Designing a nanobody against LptE

A surface that mixes hydrophobic side chains, charged groups and exposed backbone poses a chemical problem: a binder has to cover the nonpolar parts while replacing the hydrogen bonds that the polar parts make with water. The surface here, formed by strands, loops and part of a helix, belongs to the LPS-assembly lipoprotein LptE from Burkholderiales.

The target sequence is: MRAHFPSFARACAALLLTTTLATTLTACGFHLRGSDGAYNMPFSSIYLAFPDTSPLGNELKRNLRAGDKVVIAPKPEGAQARFEVLSEARNKAILSLNNLGRVREYLLSYTLVFQVRDATGNLLLGPTEITLRRNLAFSEEALLAKEGEEALLYRDMQSDLVQQIMRRLAALKAQ

The starting nanobody is: EVQLVESGGGLVQAGGSLRLSCVASGIDIEYDNLAWYRQPPGNERDWVATIGPVSIFYADSVKGRFTVSRDNAKNTLYLQMNSLEPEDTATYYCWDFDYDIWGQGTLVTVSS

Backbone model:
């Protein structure tokens, strides 16, 4: 009790200093991780009109939530923005043939047509088309390996599409 | 430098026609999503039409009256506006969505 009185005051001051430092470090770390600071959305809530099982919709939700600045609205009513899908399609077409008239390359494409409405139903972004393309070199001798490569290319295009959607959402302006 | 420049606005009587042009420089617009927006006096900017690589879309208020087109050789976006009404009075802007670049706008006034 005797000599510990001054030590007690120093211990309390040290605890306050450590607590303050810890809170500041934690806040800084989480802000910088979310969206790499690349995405400032002009809305605080958004409804995504995708089926619950949509891989594209689920990846987009994860990216929007990672920013911690936008709430995913469960219903379109009351959302400040409404993301609406007009069409979503994947296509695989022959790009080239070899000297024997067999497929040499396929062209894989992934097309989304979407629009964005505000809370009043006005179009913030009118119907917009994003098309992504990848070449797939084909070999009948390596068919199973090429099916795996095709799946990877579509997953890569989906991730690219999500990033393009994120950029376009961030580019929306109050007009 | 990259820019879009609108032209072709002016004063026209109701029922008349105008063709707006949007000339791009510093970029190639051939495969871009391009749009026309309009801002009526004292109001928010409204979407009019979009031309993408494959698809064309119109706002319901202009369907059948307005036609958007692209001339790749001239690097130019067009808006043909027919059967103009006083509510079409606005400053018209072109937008390259892919580069996020707006033109300066061109004023269209439709008199009764």

All structures and outcomes come from calculation, with no experimental measurement. Numbering is sequential along each chain and follows no antibody scheme, and residues belong to the binder unless marked as the target's. Each variant is made from, and compared with, the best design so far, called the parent sequence.

1. Y31→N in CDR1 and P53→E in CDR2 are made in the starting design, which has no reliable pose from which to read contacts. The variant is predicted to bind more tightly and becomes the parent sequence. N31 makes no lasting contact, while E53 forms a salt bridge with target R133 despite lying near the like charge of target E129. The bridge may help locate CDR2, although the two edits are not tested separately.

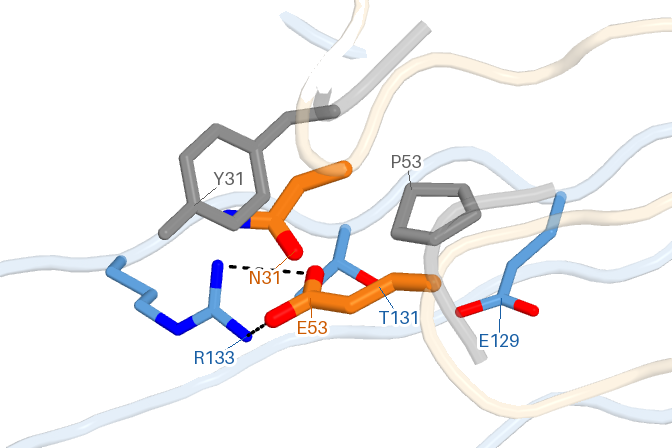
P53→E and Y31→N are shown with target E129, T131 and R133, with old side chains gray, new ones orange and target residues blue. Only one of the repeated predictions is pictured each time, with dashes for its possible hydrogen bonds; the discussion ignores those that don't recur across predictions.

2. N33→F replaces a CDR1 residue resting against target T128, and S55→G removes a CDR2 serine that hydrogen bonds to target E129 through both backbone and side chain. The calculation strongly disfavors the pair. No dependable pose remains. The phenyl ring may crowd the target strand, or glycine may loosen the loop while giving up the hydroxyl.

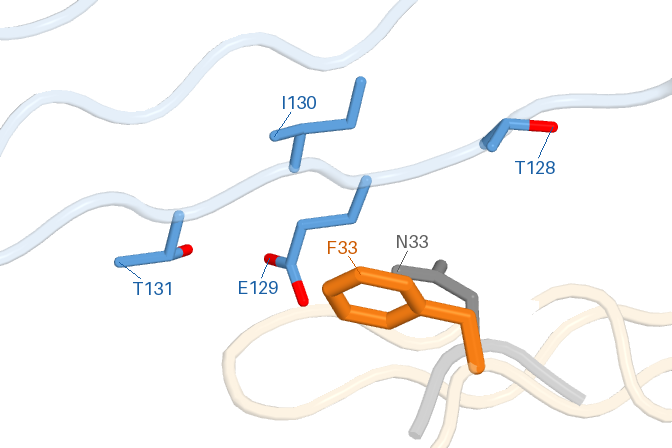
N33→F is shown with target T128, E129, I130 and T131.

3. F57→Y adds a hydroxyl to a CDR2 ring lying on target V113 and P127, while W95→I shrinks a CDR3 residue that contacts target L125. This variant is favored, and both edits are carried forward. Y57 stays on target P127, and I95 only grazes target A171. Elsewhere, Y37 gains packing against target L172, and F97 and W102 reach target A171, at the cost of contacts with target G126 and T128. Removing the bulky indole may let these neighbors settle differently.

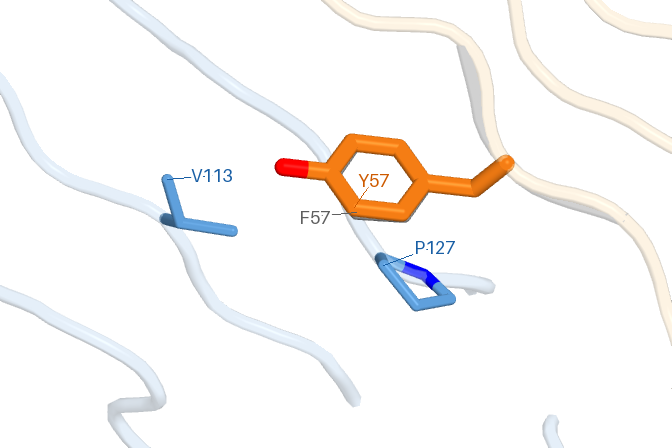
F57→Y is shown with target V113 and P127, the two designs superimposed.

4. E53→Q neutralizes the partner of target R133, and S55→N alters the serine bonded to target E129. Predicted binding is much weaker. Q53 still hydrogen bonds to target R133 and N55 keeps both kinds of bond to target E129, but the pose shifts, and Y37 loses its contacts with target L124 and L172. A neutral hydrogen bond may be a poor substitute for the salt bridge, though N55 could also contribute.

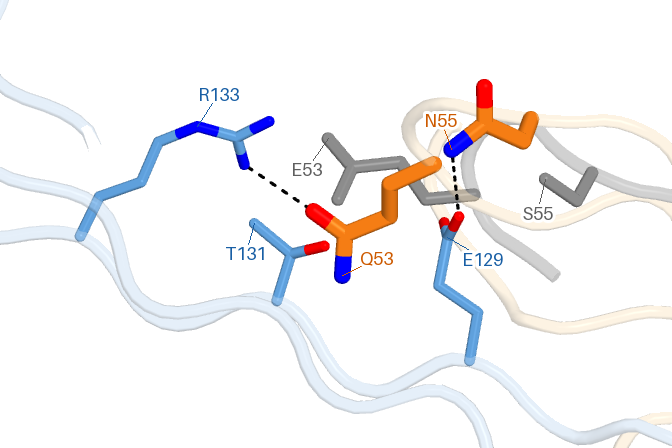
E53→Q and S55→N appear beside target E129, T131 and R133.

5. V54→E changes a CDR2 valine that only brushes target E129, and S55→N again replaces the hydrogen-bonding serine next to it. The variant is disfavored by the calculation. E54 forms a salt bridge with target R133 but sits close to target E129, and N55 lacks the serine's backbone bond. Clustering another carboxylate here may cost more than the added bridge returns.

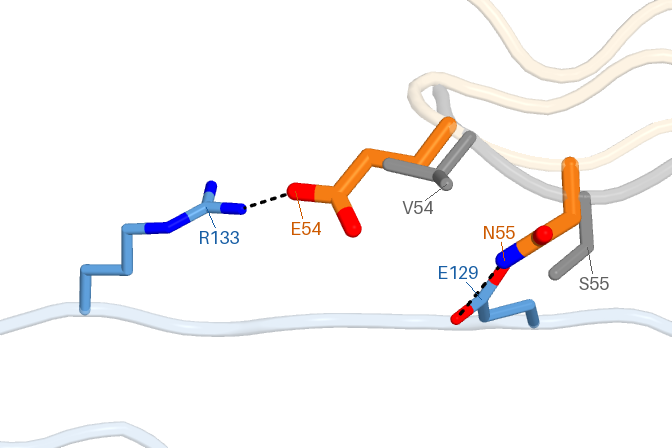
V54→E and S55→N appear with target E129 and R133.

6. S55→Y puts a ring in place of the serine bonded to target E129. D100→S removes a CDR3 carboxylate that pairs with target R33 and lies against target A171. The variant is predicted to bind more weakly. Y55 leans on target E129 without hydrogen bonding, and S100 has only glancing contact with target R167 and A171. Both positions give up polar interactions, so either could explain the loss.

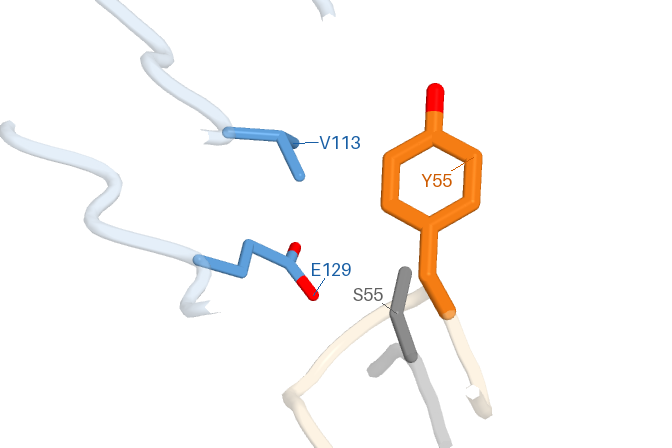
S55→Y is shown with target V113 and E129.

7. V54→T and S55→T place threonines at two positions facing target E129, the first in light contact and the second hydrogen bonded. The calculation disfavors this variant by a wide margin and finds no reliable pose. Threonine keeps the serine's hydroxyl, but its branched side chain may interfere with the backbone geometry at position 55.

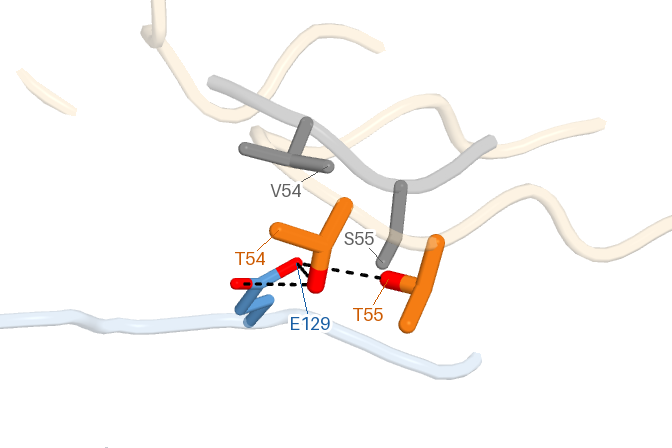
V54→T and S55→T are drawn with target E129.

8. D28→T changes a CDR1 residue with no persistent contact, and F97→I replaces a CDR3 ring nestled among target L125, R168, A171 and L172. Predicted binding is essentially unchanged, so the parent sequence stays. T28 also lacks a partner, and I97 retains only target L125. In the shifted pose, gains by N33 at target T128 and E129 and by Y37 at target G126 may offset losses around target A171 and L172.

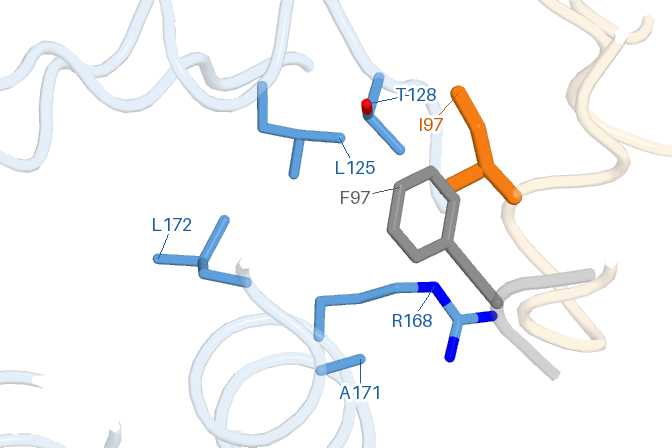
F97→I is shown among target L125, T128, R168, A171 and L172.

9. Y57→F takes the hydroxyl off the ring on target P127, and I95→M lengthens a side chain that just reaches target A171. Much weaker binding is predicted, with no settled pose. Because F57 was compatible with a defined pose in variant 1, suspicion falls on methionine or on the combination, but there are no contacts to confirm this.

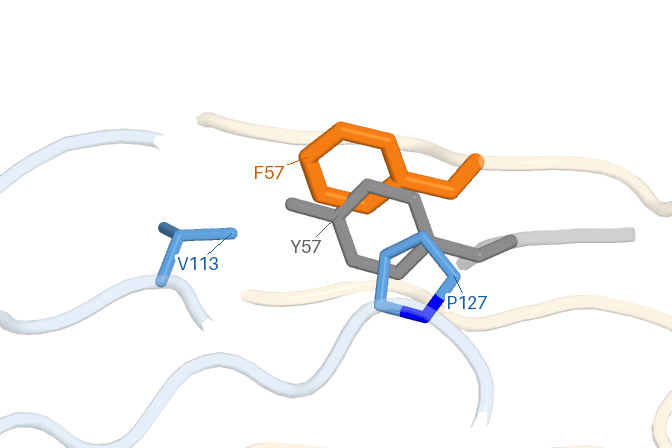
Y57→F is drawn with target V113 and P127.

10. T50→Y enlarges a CDR2 residue in slight contact with target P127, while Y57→Q removes the ring packed against that same proline. The pair is strongly disfavored, and the binder can no longer be placed with confidence. Aromatic faces pack well on proline, so glutamine may be a poor replacement, and there may be no room for tyrosine at position 50.

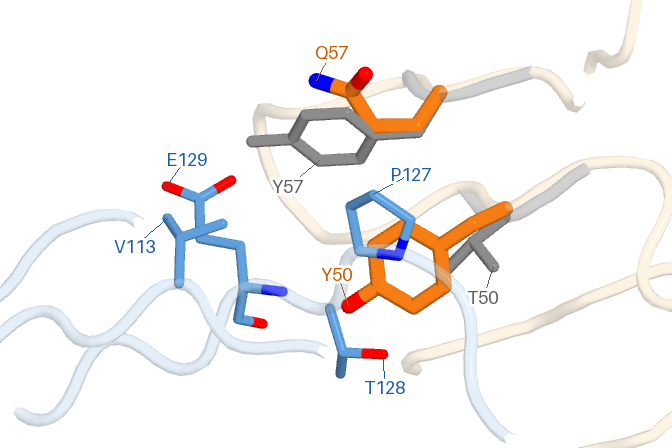
T50→Y and Y57→Q are shown with target V113, P127, T128 and E129, the two designs superimposed.

11. Y57→K exchanges the ring on target P127 for a flexible cation, and D98→S removes a CDR3 salt bridge to target R168. This variant is predicted to bind far more weakly. K57 still meets target P127 and S98 grazes target R168, but the pose moves and both Y37 and F97 lose contacts. Lysine probably supports the proline less well than a flat ring does, although its effect is not separated from that of S98.

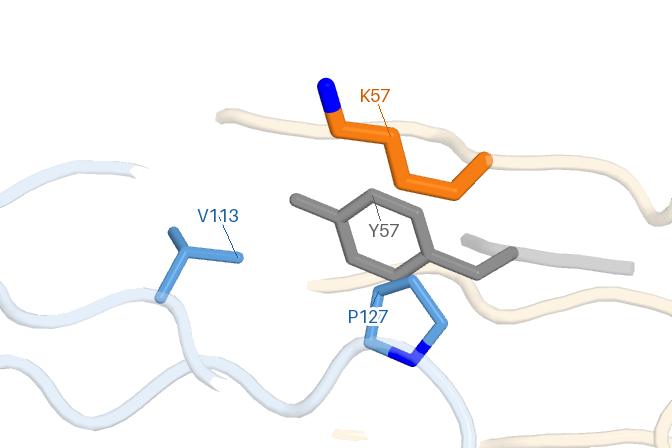
Y57→K appears beside target V113 and P127.

12. S55→Y again replaces the serine bonded to target E129, now with I95→V trimming the residue that brushes target A171. The calculation finds little difference, and the parent sequence is kept. V95 has no steady contact, while in a shifted pose Y55 retains a backbone bond to target E129, hydrogen bonds to target S87 and packs against target S87, T111 and V113. These gains may balance contacts lost at target L124, A171 and L172. Compared with variant 6, the same tyrosine finds quite different partners.

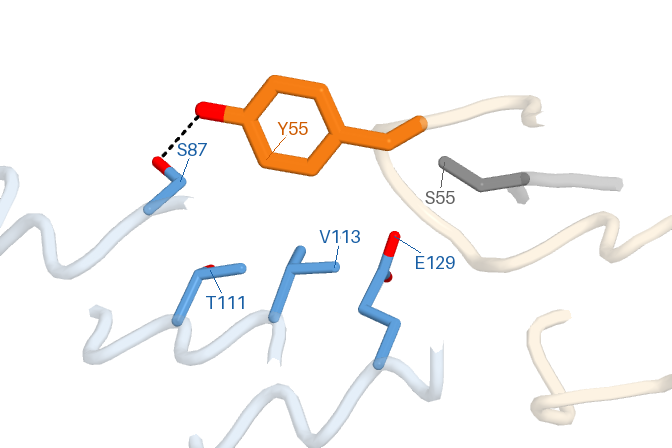
S55→Y is shown with target S87, T111, V113 and E129.

13. I95→V shortens the side chain near target A171, and Y99→W enlarges a CDR3 residue with no stable target contact. Weaker binding is predicted. Neither new residue holds a contact, so the interface offers little explanation, and an effect on the shape of CDR3 is only a possibility.

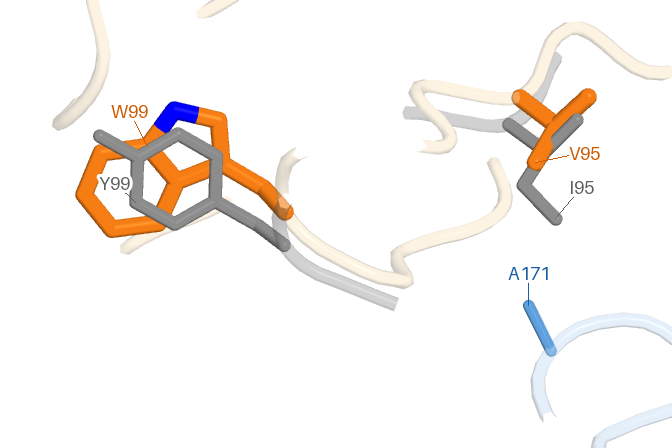
I95→V and Y99→W are drawn with target A171.

14. V54→T gives a hydroxyl to the residue grazing target E129, and D98→N neutralizes the partner of target R168. The calculation favors this variant, which becomes the parent sequence. T54 hydrogen bonds to target E129 through both backbone and side chain, whereas N98 scarcely reaches target R168. The new bonds plausibly outweigh the lost bridge. In hindsight, T54 alone is unlikely to explain variant 7, or the loss of this bridge variant 11.

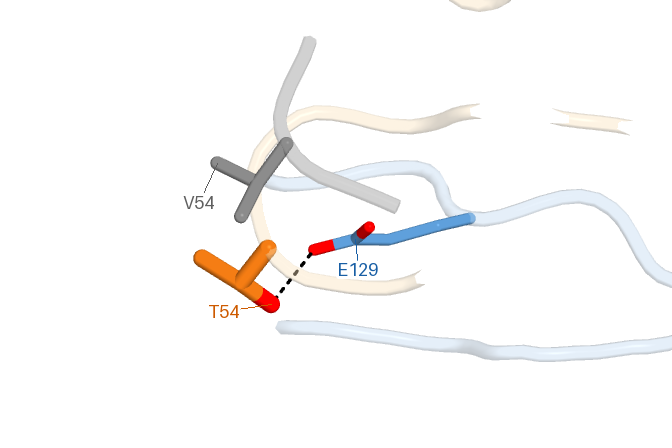
V54→T is shown with target E129.

15. F97→I replaces a ring that now rests on target L125 and R168, with a backbone bond to the latter, and Y99→N changes a residue without a steady partner. The variant is predicted to bind more tightly, and both edits are kept. I97 preserves the contact with target L125 and the backbone bond, while N99 remains unengaged. The pose shifts, bringing framework E44 and R45 against target Q175, which may account for the gain even though E44 nears the like charge of target D118. Since F97→I gave no net change in variant 8, any benefit seems to depend on the surrounding sequence.

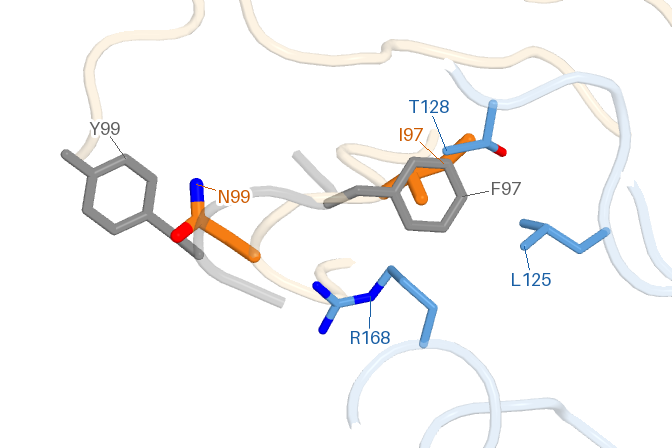
F97→I and Y99→N are shown with target L125, T128 and R168.

Variant 15 is the best design overall and is predicted to bind far more tightly than the start, with a confidently modelled interface. It carries Y31→N, P53→E, V54→T, F57→Y, W95→I, F97→I, D98→N and Y99→N.

Its sequence is: EVQLVESGGGLVQAGGSLRLSCVASGIDIENDNLAWYRQPPGNERDWVATIGETSIYYADSVKGRFTVSRDNAKNTLYLQMNSLEPEDTATYYCIDINNDIWGQGTLVTVSS

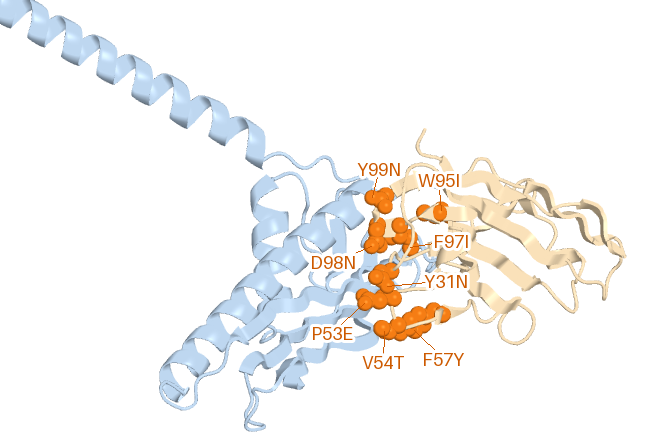
The whole final complex is shown with the target pale blue, the binder pale orange and the side chains that differ from the start as orange spheres.

The predictions favor a polar CDR2 laid along the target strand, with glutamate at 53 pairing with target R133, and threonine at 54 and serine at 55 hydrogen bonding to target E129. N33 supports the same strand. Beside this polar patch, they favor an aromatic ring at 57 over target V113 and P127, and a hydrophobic residue at 97 against target L125. Isoleucine at 95 accompanies the best designs despite making little contact. The framework also carries much of the interface: Y37 and R45 form hydrogen bonds with the target's loops, W47 covers target L123, G126 and P127, and W102 meets target K173.

The calculation disfavors variants that neutralize position 53, add a second acid at 54, put large rings at 33 or 50, remove the ring at 57 or replace D100, and no variant that replaces S55 improves on its parent sequence. Because the edits come in pairs, each of these cautions is an inference. A salt bridge to target R168 appears dispensable, and the predictions instead favor small hydrogen-bonding side chains around target E129 with nonpolar packing on the adjoining loop.